The target was a glutaredoxin domain-containing protein from the liverwort Marchantia polymorpha.

Target sequence: MICSKNSENAVVVYSKSWCPYCGRVKSLFRELGVEFLLIELDNLVEEQEVQEALRRLTRQSTVPNIFIGGKHIGGCDDTMDLHRRGQLMPLLTAAGAKISKS

The site centred on the target's W18, C19, P20 and Y21, a largely nonpolar stretch running from a loop into a helix. Around it lay K16 and the loop residues T62 and V63, along with R24, C76 and D77 on helices. The starting design was a 77-residue minibinder that met this surface with its first two helices.

Starting binder: QKLEPLSKEEFKKVMYAIVPAAERLAKKYGVKASSDTISEVMEEAGKELKKYLGAVKEYQKLMYEYMEKLFKEKAAQ

Here is the predicted structure of the unmutated complex.
């Protein structure tokens, strides 16, 4: 399930609704006008199964857990570092991310 | 001593409010203050304390105490 979500969507954000660092990433993407698939793990019956699958796939057990163009980016610090270095927008563009809100 | 459960929104408020304290504790004990490490400690402390529910400030105090314990353990690694 997570492999198809990660490959079929330009941007996927695995999140927990109470997590402040997830909030920071969501705010950044919304500020940039980037559309993303949001998966709030704490709203899922299968929360533990998805979280374990992400750990096995990425070696990251924490949220936020970010995928762009099917590539594991990392968490909040990794995303903010890419943005600070001017490399986040090129990655989003290369992945075909939509920059709009409907 | 018996506390009522926090709502989902109240729990979110506590988690957002304690980030500066978690960052200060990481620094105090020489633990890297990465978002991964801090969120891991906050989640673990929150799970241990979810049965202690009452006023938001009282829950924040309990979270601080448990986070401090967890950061001390990480520093000893």

All structures and binding outcomes here are computational predictions, and none comes from an assay. Each step made one mutation in the binder and was compared with the current lead, initially the starting design.

The first step modified the binder through S35A, and its predicted affinity held about steady. The serine, on helix 2, had packed against the target's Y21 and made several hydrogen bonds to its D77. Alanine kept the Y21 contact and the bond from its own backbone to D77, and added packing against the target's C76. The hydroxyl therefore seemed dispensable, or its loss was offset by the new packing. The starting design remained the current lead.

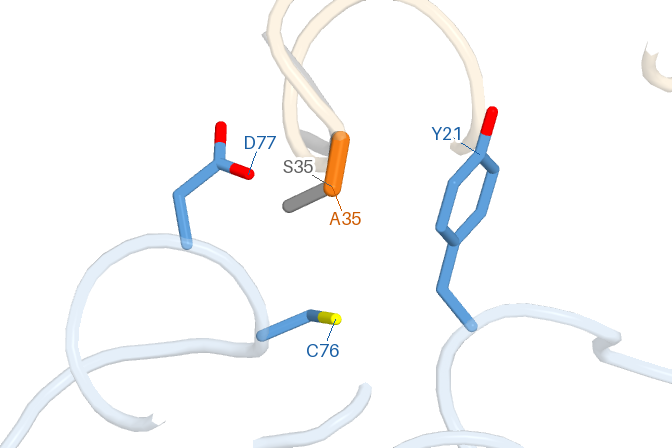
S35A beside target Y21, C76 and D77, with the old side chain in gray, the new one in orange and target residues in blue. These views use one predicted model apiece and draw its polar contacts as dashes; the text counts only contacts that most of the models share.

E23Y left predicted binding essentially unchanged. On helix 1, the glutamate had formed a hydrogen bond to the target's Y21 and a salt bridge with its R24. Tyrosine gave up the salt bridge but both hydrogen-bonded to Y21 and packed against it. The exchange brought no clear gain and was not kept.

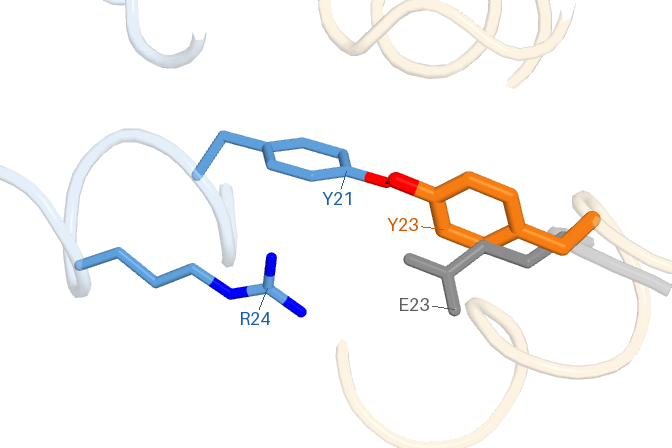
Binder mutation E23Y with target Y21 and R24.

With M15F, the binder was expected to bind less readily. The methionine on helix 1 had rested against the target's W18, whereas the variant could not be placed on the target with confidence. A rigid ring may have fitted poorly where a flexible chain could adapt to the tryptophan. Methionine stayed.

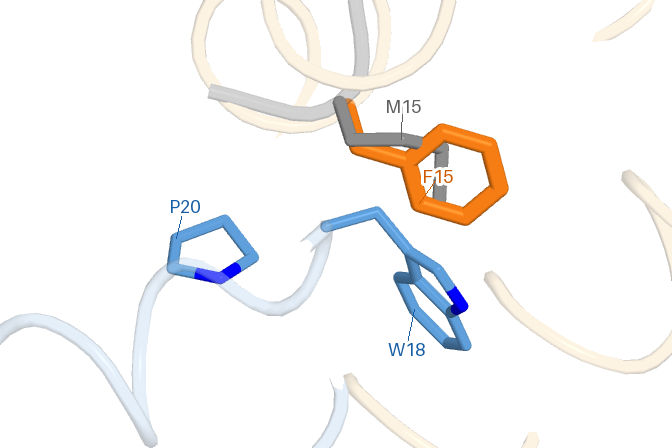
M15F shown near the target's W18 and P20.

Once K12W was made, the predicted interaction was weakened. This helix 1 lysine had also packed on the target's W18, as the long hydrocarbon portion of a lysine can. The variant had no reliable pose, so excess bulk is only a possible explanation. The mutation was dropped.

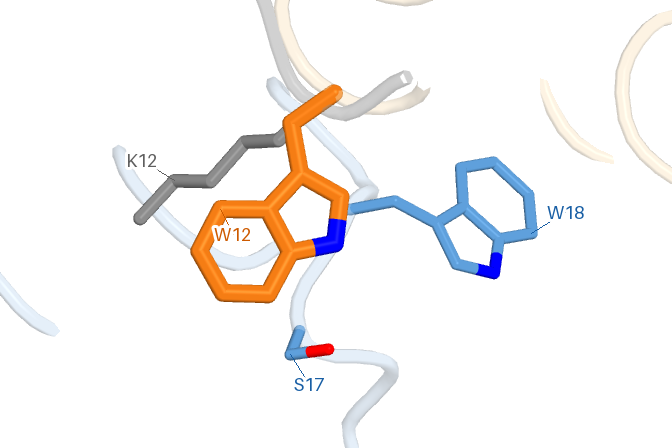
K12W alongside target S17 and W18.

The next step introduced S39N, and computed affinity stayed much the same. The serine on helix 2 had only grazed the target's C19, Y21, T62 and V63. Asparagine packed against Y21 and hydrogen-bonded to the backbone of V63, while the binder's E43 lost its packing on target K16 and moved away from the like-charged target E47. These changes may have balanced out, and the current lead stood.

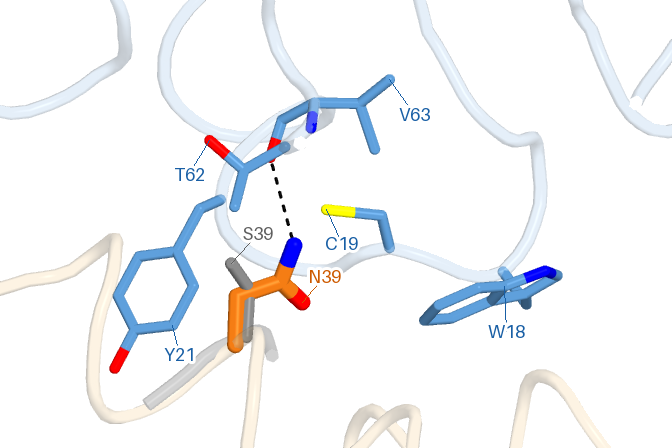
S39N among target W18, C19, Y21, T62 and V63.

Y16I weakened predicted binding. The tyrosine on helix 1 had lain against the target's C19 and P20, and the isoleucine variant gave no trustworthy arrangement of the complex. Aromatic rings stack well on proline, and a shorter, branched side chain probably could not cover the same surface. Tyrosine was retained.

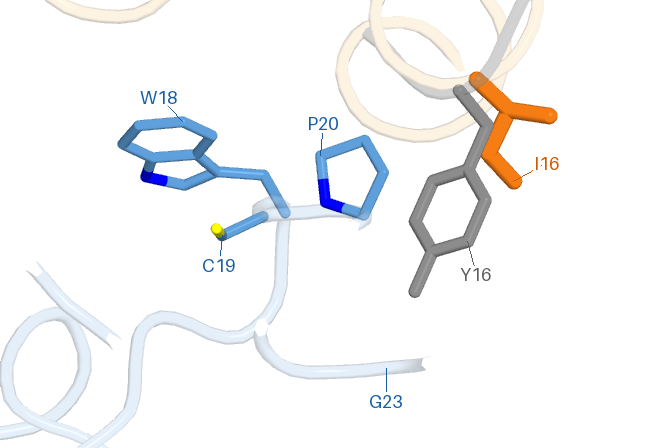
Y16I, overlaid on the earlier design's pose, with target W18, C19, P20 and G23.

Carrying E23I, the binder was predicted to bind about as before. Isoleucine lost both the hydrogen bond to target Y21 and the salt bridge with target R24, and only brushed Y21. Together with the tyrosine variant, this suggested that the glutamate's polar contacts added little, perhaps because they competed with water. The current lead did not change.

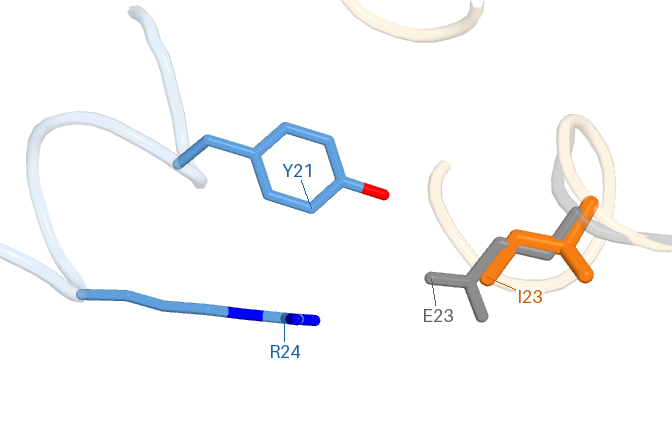
E23I next to the target's Y21 and R24.

Once G46M was made, the predicted interaction was greatly strengthened. The glycine on helix 2 had made no consistent contact with the target, but methionine reached the target's W18 and packed against it. Elsewhere, the binder's K12 lost its contact with W18, and its E43 stopped packing on target K16, although their salt bridge survived. Covering more of the tryptophan probably outweighed those losses, and replacing glycine may also have steadied the helix. This variant became the current lead.

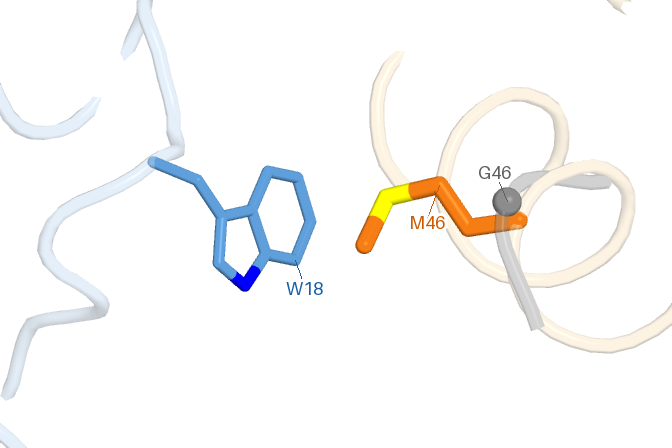
G46M and the target's W18.

The following step changed the binder through E43D, and its predicted affinity fell sharply. The glutamate on helix 2 had formed a salt bridge with target K16 and packed on target W18. Aspartate, one methylene shorter, lost the bridge and scarcely reached the tryptophan. New packing of binder V19 on target Y21 and binder S39 on target T62 did not compensate. Since the charge was the same, reach appeared to be what mattered, and glutamate stayed.

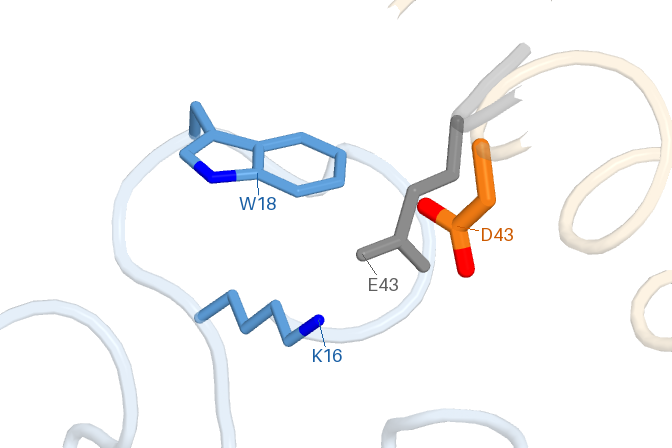
E43D with target K16 and W18.

S35T made little difference to modelled binding. Threonine preserved the serine's hydrogen bonds to target D77 and its packing on target Y21, and added packing on the target's C76 and D77. The binder's V19 also gained contact with Y21. As with alanine, a small residue was accommodated without clear benefit, so the mutation was not carried forward.

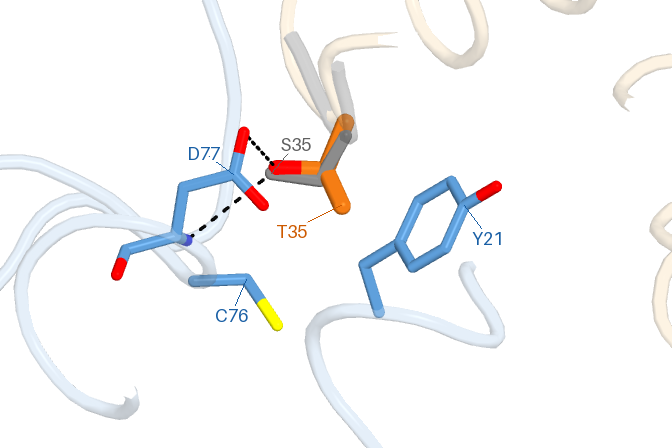
S35T beside the target's Y21, C76 and D77.

With V19W, the binder was expected to bind far less readily. The valine on helix 1 had packed against the target's P20, and the variant had no dependable pose. The helix may have sat too close to the proline to admit an indole ring. The current lead kept its valine.

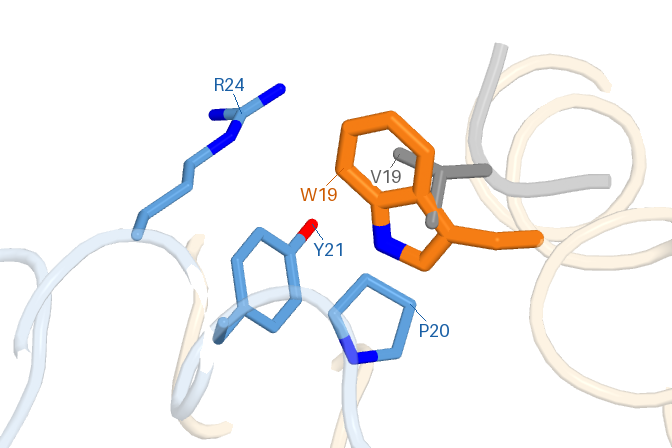
V19W near target P20, Y21 and R24.

Once S39D was made, the predicted interaction was severely undermined. Serine had lightly touched the target's Y21, T62 and V63, while the aspartate variant could not be positioned with any certainty. The similarly sized asparagine had been tolerated in the starting design, which pointed to the cost of burying a negative charge here. The mutation was discarded.

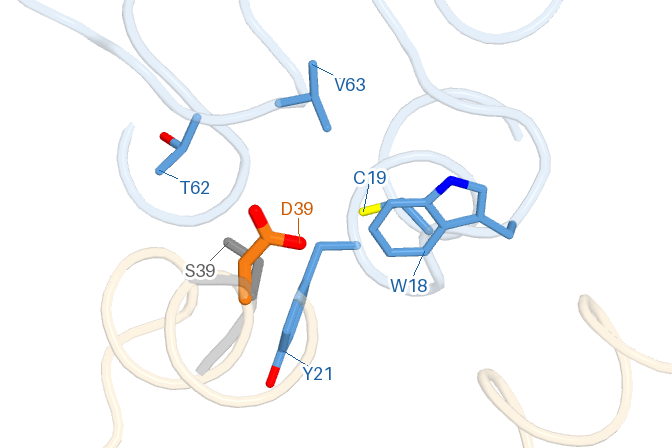
S39D among the target's W18, C19, Y21, T62 and V63.

Another step introduced S35R, and computed affinity dropped steeply. The serine had sat against target Y21 and hydrogen-bonded to target D77. Although arginine could in principle pair with that aspartate, no convincing complex emerged. Given that alanine and threonine were both tolerated, a lack of room seemed the likeliest cause. Serine remained.

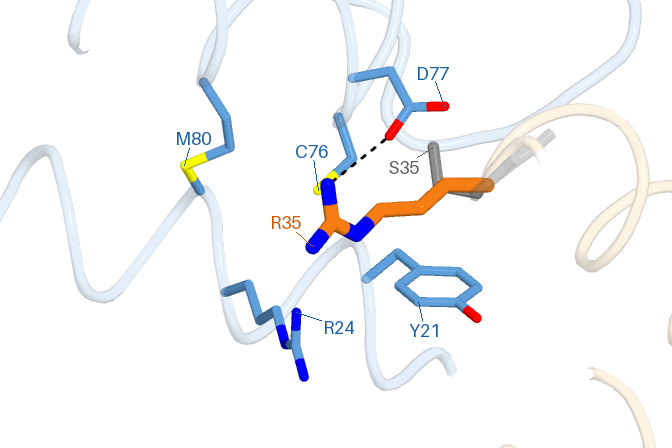
S35R with target Y21, R24, C76, D77 and M80.

F11L strengthened predicted binding. The phenylalanine on helix 1 had packed on the target's W18, whereas leucine made only marginal contact with it. The contacts did not explain the gain, though a smaller side chain might have let its neighbours settle better around the tryptophan. The design carrying both G46M and F11L became the current lead.

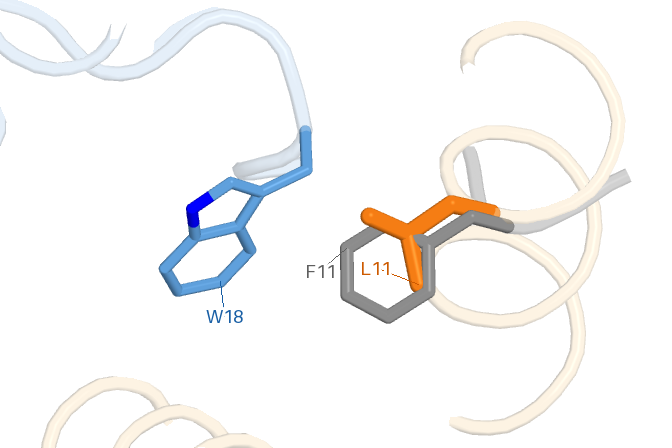
F11L and the target's W18.

Bearing S39Y, the binder was predicted to bind much less readily. In the current lead, the serine packed on target Y21. Tyrosine instead hydrogen-bonded to the target's K16 and packed against its W18, C19, T62 and V63. The binder's D36 and E40 gained packing on T62, but its M15 lost contact with target P20. Despite the added contacts, the large ring may have wedged the helices out of their preferred seating. It was not kept.

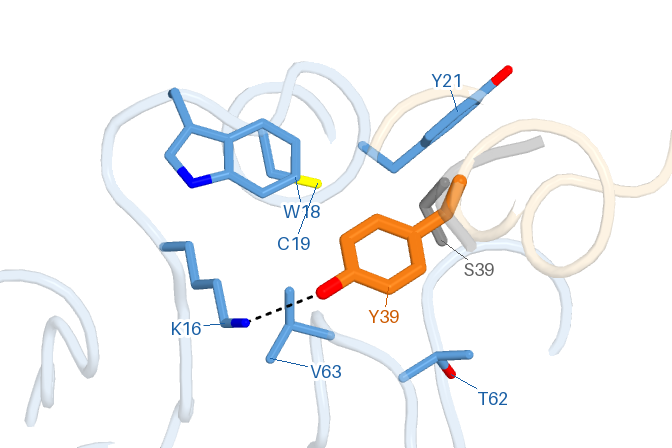
S39Y surrounded by target K16, W18, C19, Y21, T62 and V63.

Once V19K was made, the modelled interaction was much weaker. Lysine still packed on the target's P20, as valine had, and also reached its Y21. However, it brought a positive charge close to target R24, and the binder's M15 lost its contact with P20. Repulsion may have contributed, but the neutral tryptophan had also fared badly, suggesting a need for a compact nonpolar residue. Valine stayed.

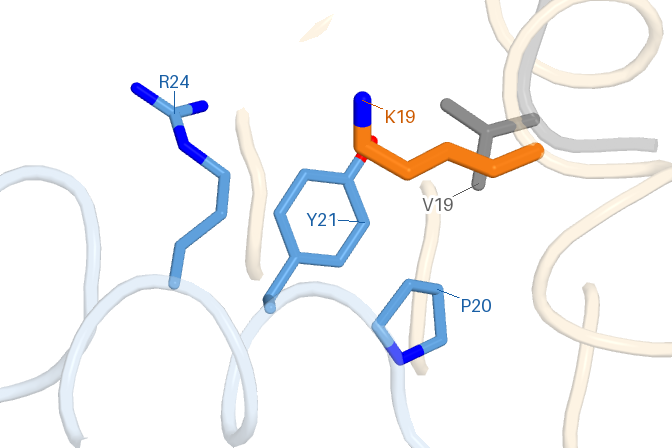
V19K beside the target's P20, Y21 and R24.

The best design overall carried G46M and F11L. It had a confidently modelled interface and was predicted to bind far better than the starting design.

Final binder: QKLEPLSKEELKKVMYAIVPAAERLAKKYGVKASSDTISEVMEEAMKELKKYLGAVKEYQKLMYEYMEKLFKEKAAQ

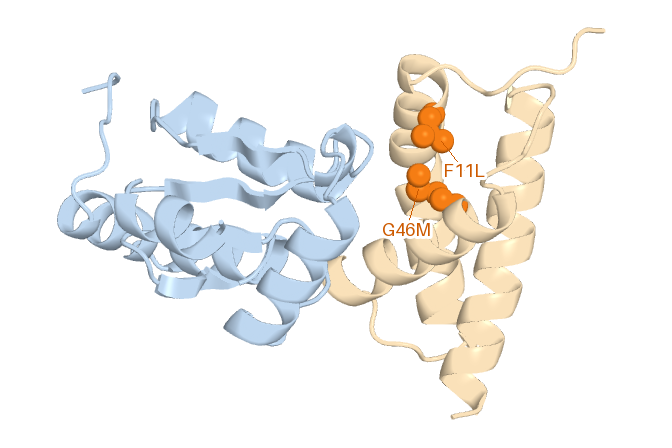
The final complex, with the target in pale blue, the binder in pale orange and the side chains that differ from the start as orange spheres.

The predictions favored a close, largely nonpolar fit around the target's W18 and P20. In the final model, the binder's K12, M15, M42, E43 and M46 surrounded W18, while its M15, Y16, V19 and M42 covered P20. The preferred side chains were flexible methionines at binder positions 15 and 46, an aromatic ring at 16, a compact valine at 19 and leucine over phenylalanine at 11. Position 43 called for glutamate, long enough to reach target K16.

Against the target's Y21, the predictions favored small, uncharged residues at binder positions 35 and 39, while position 23 tolerated quite different side chains. The binder's I38 also packed on Y21 and its D36 hydrogen-bonded to target T62, but neither these nor M42 were varied. The changes to avoid were bulky replacements at binder positions 12, 15, 19, 35 and 39, a negative charge at 39, lysine at 19 near target R24, and shorter side chains at 16 and 43.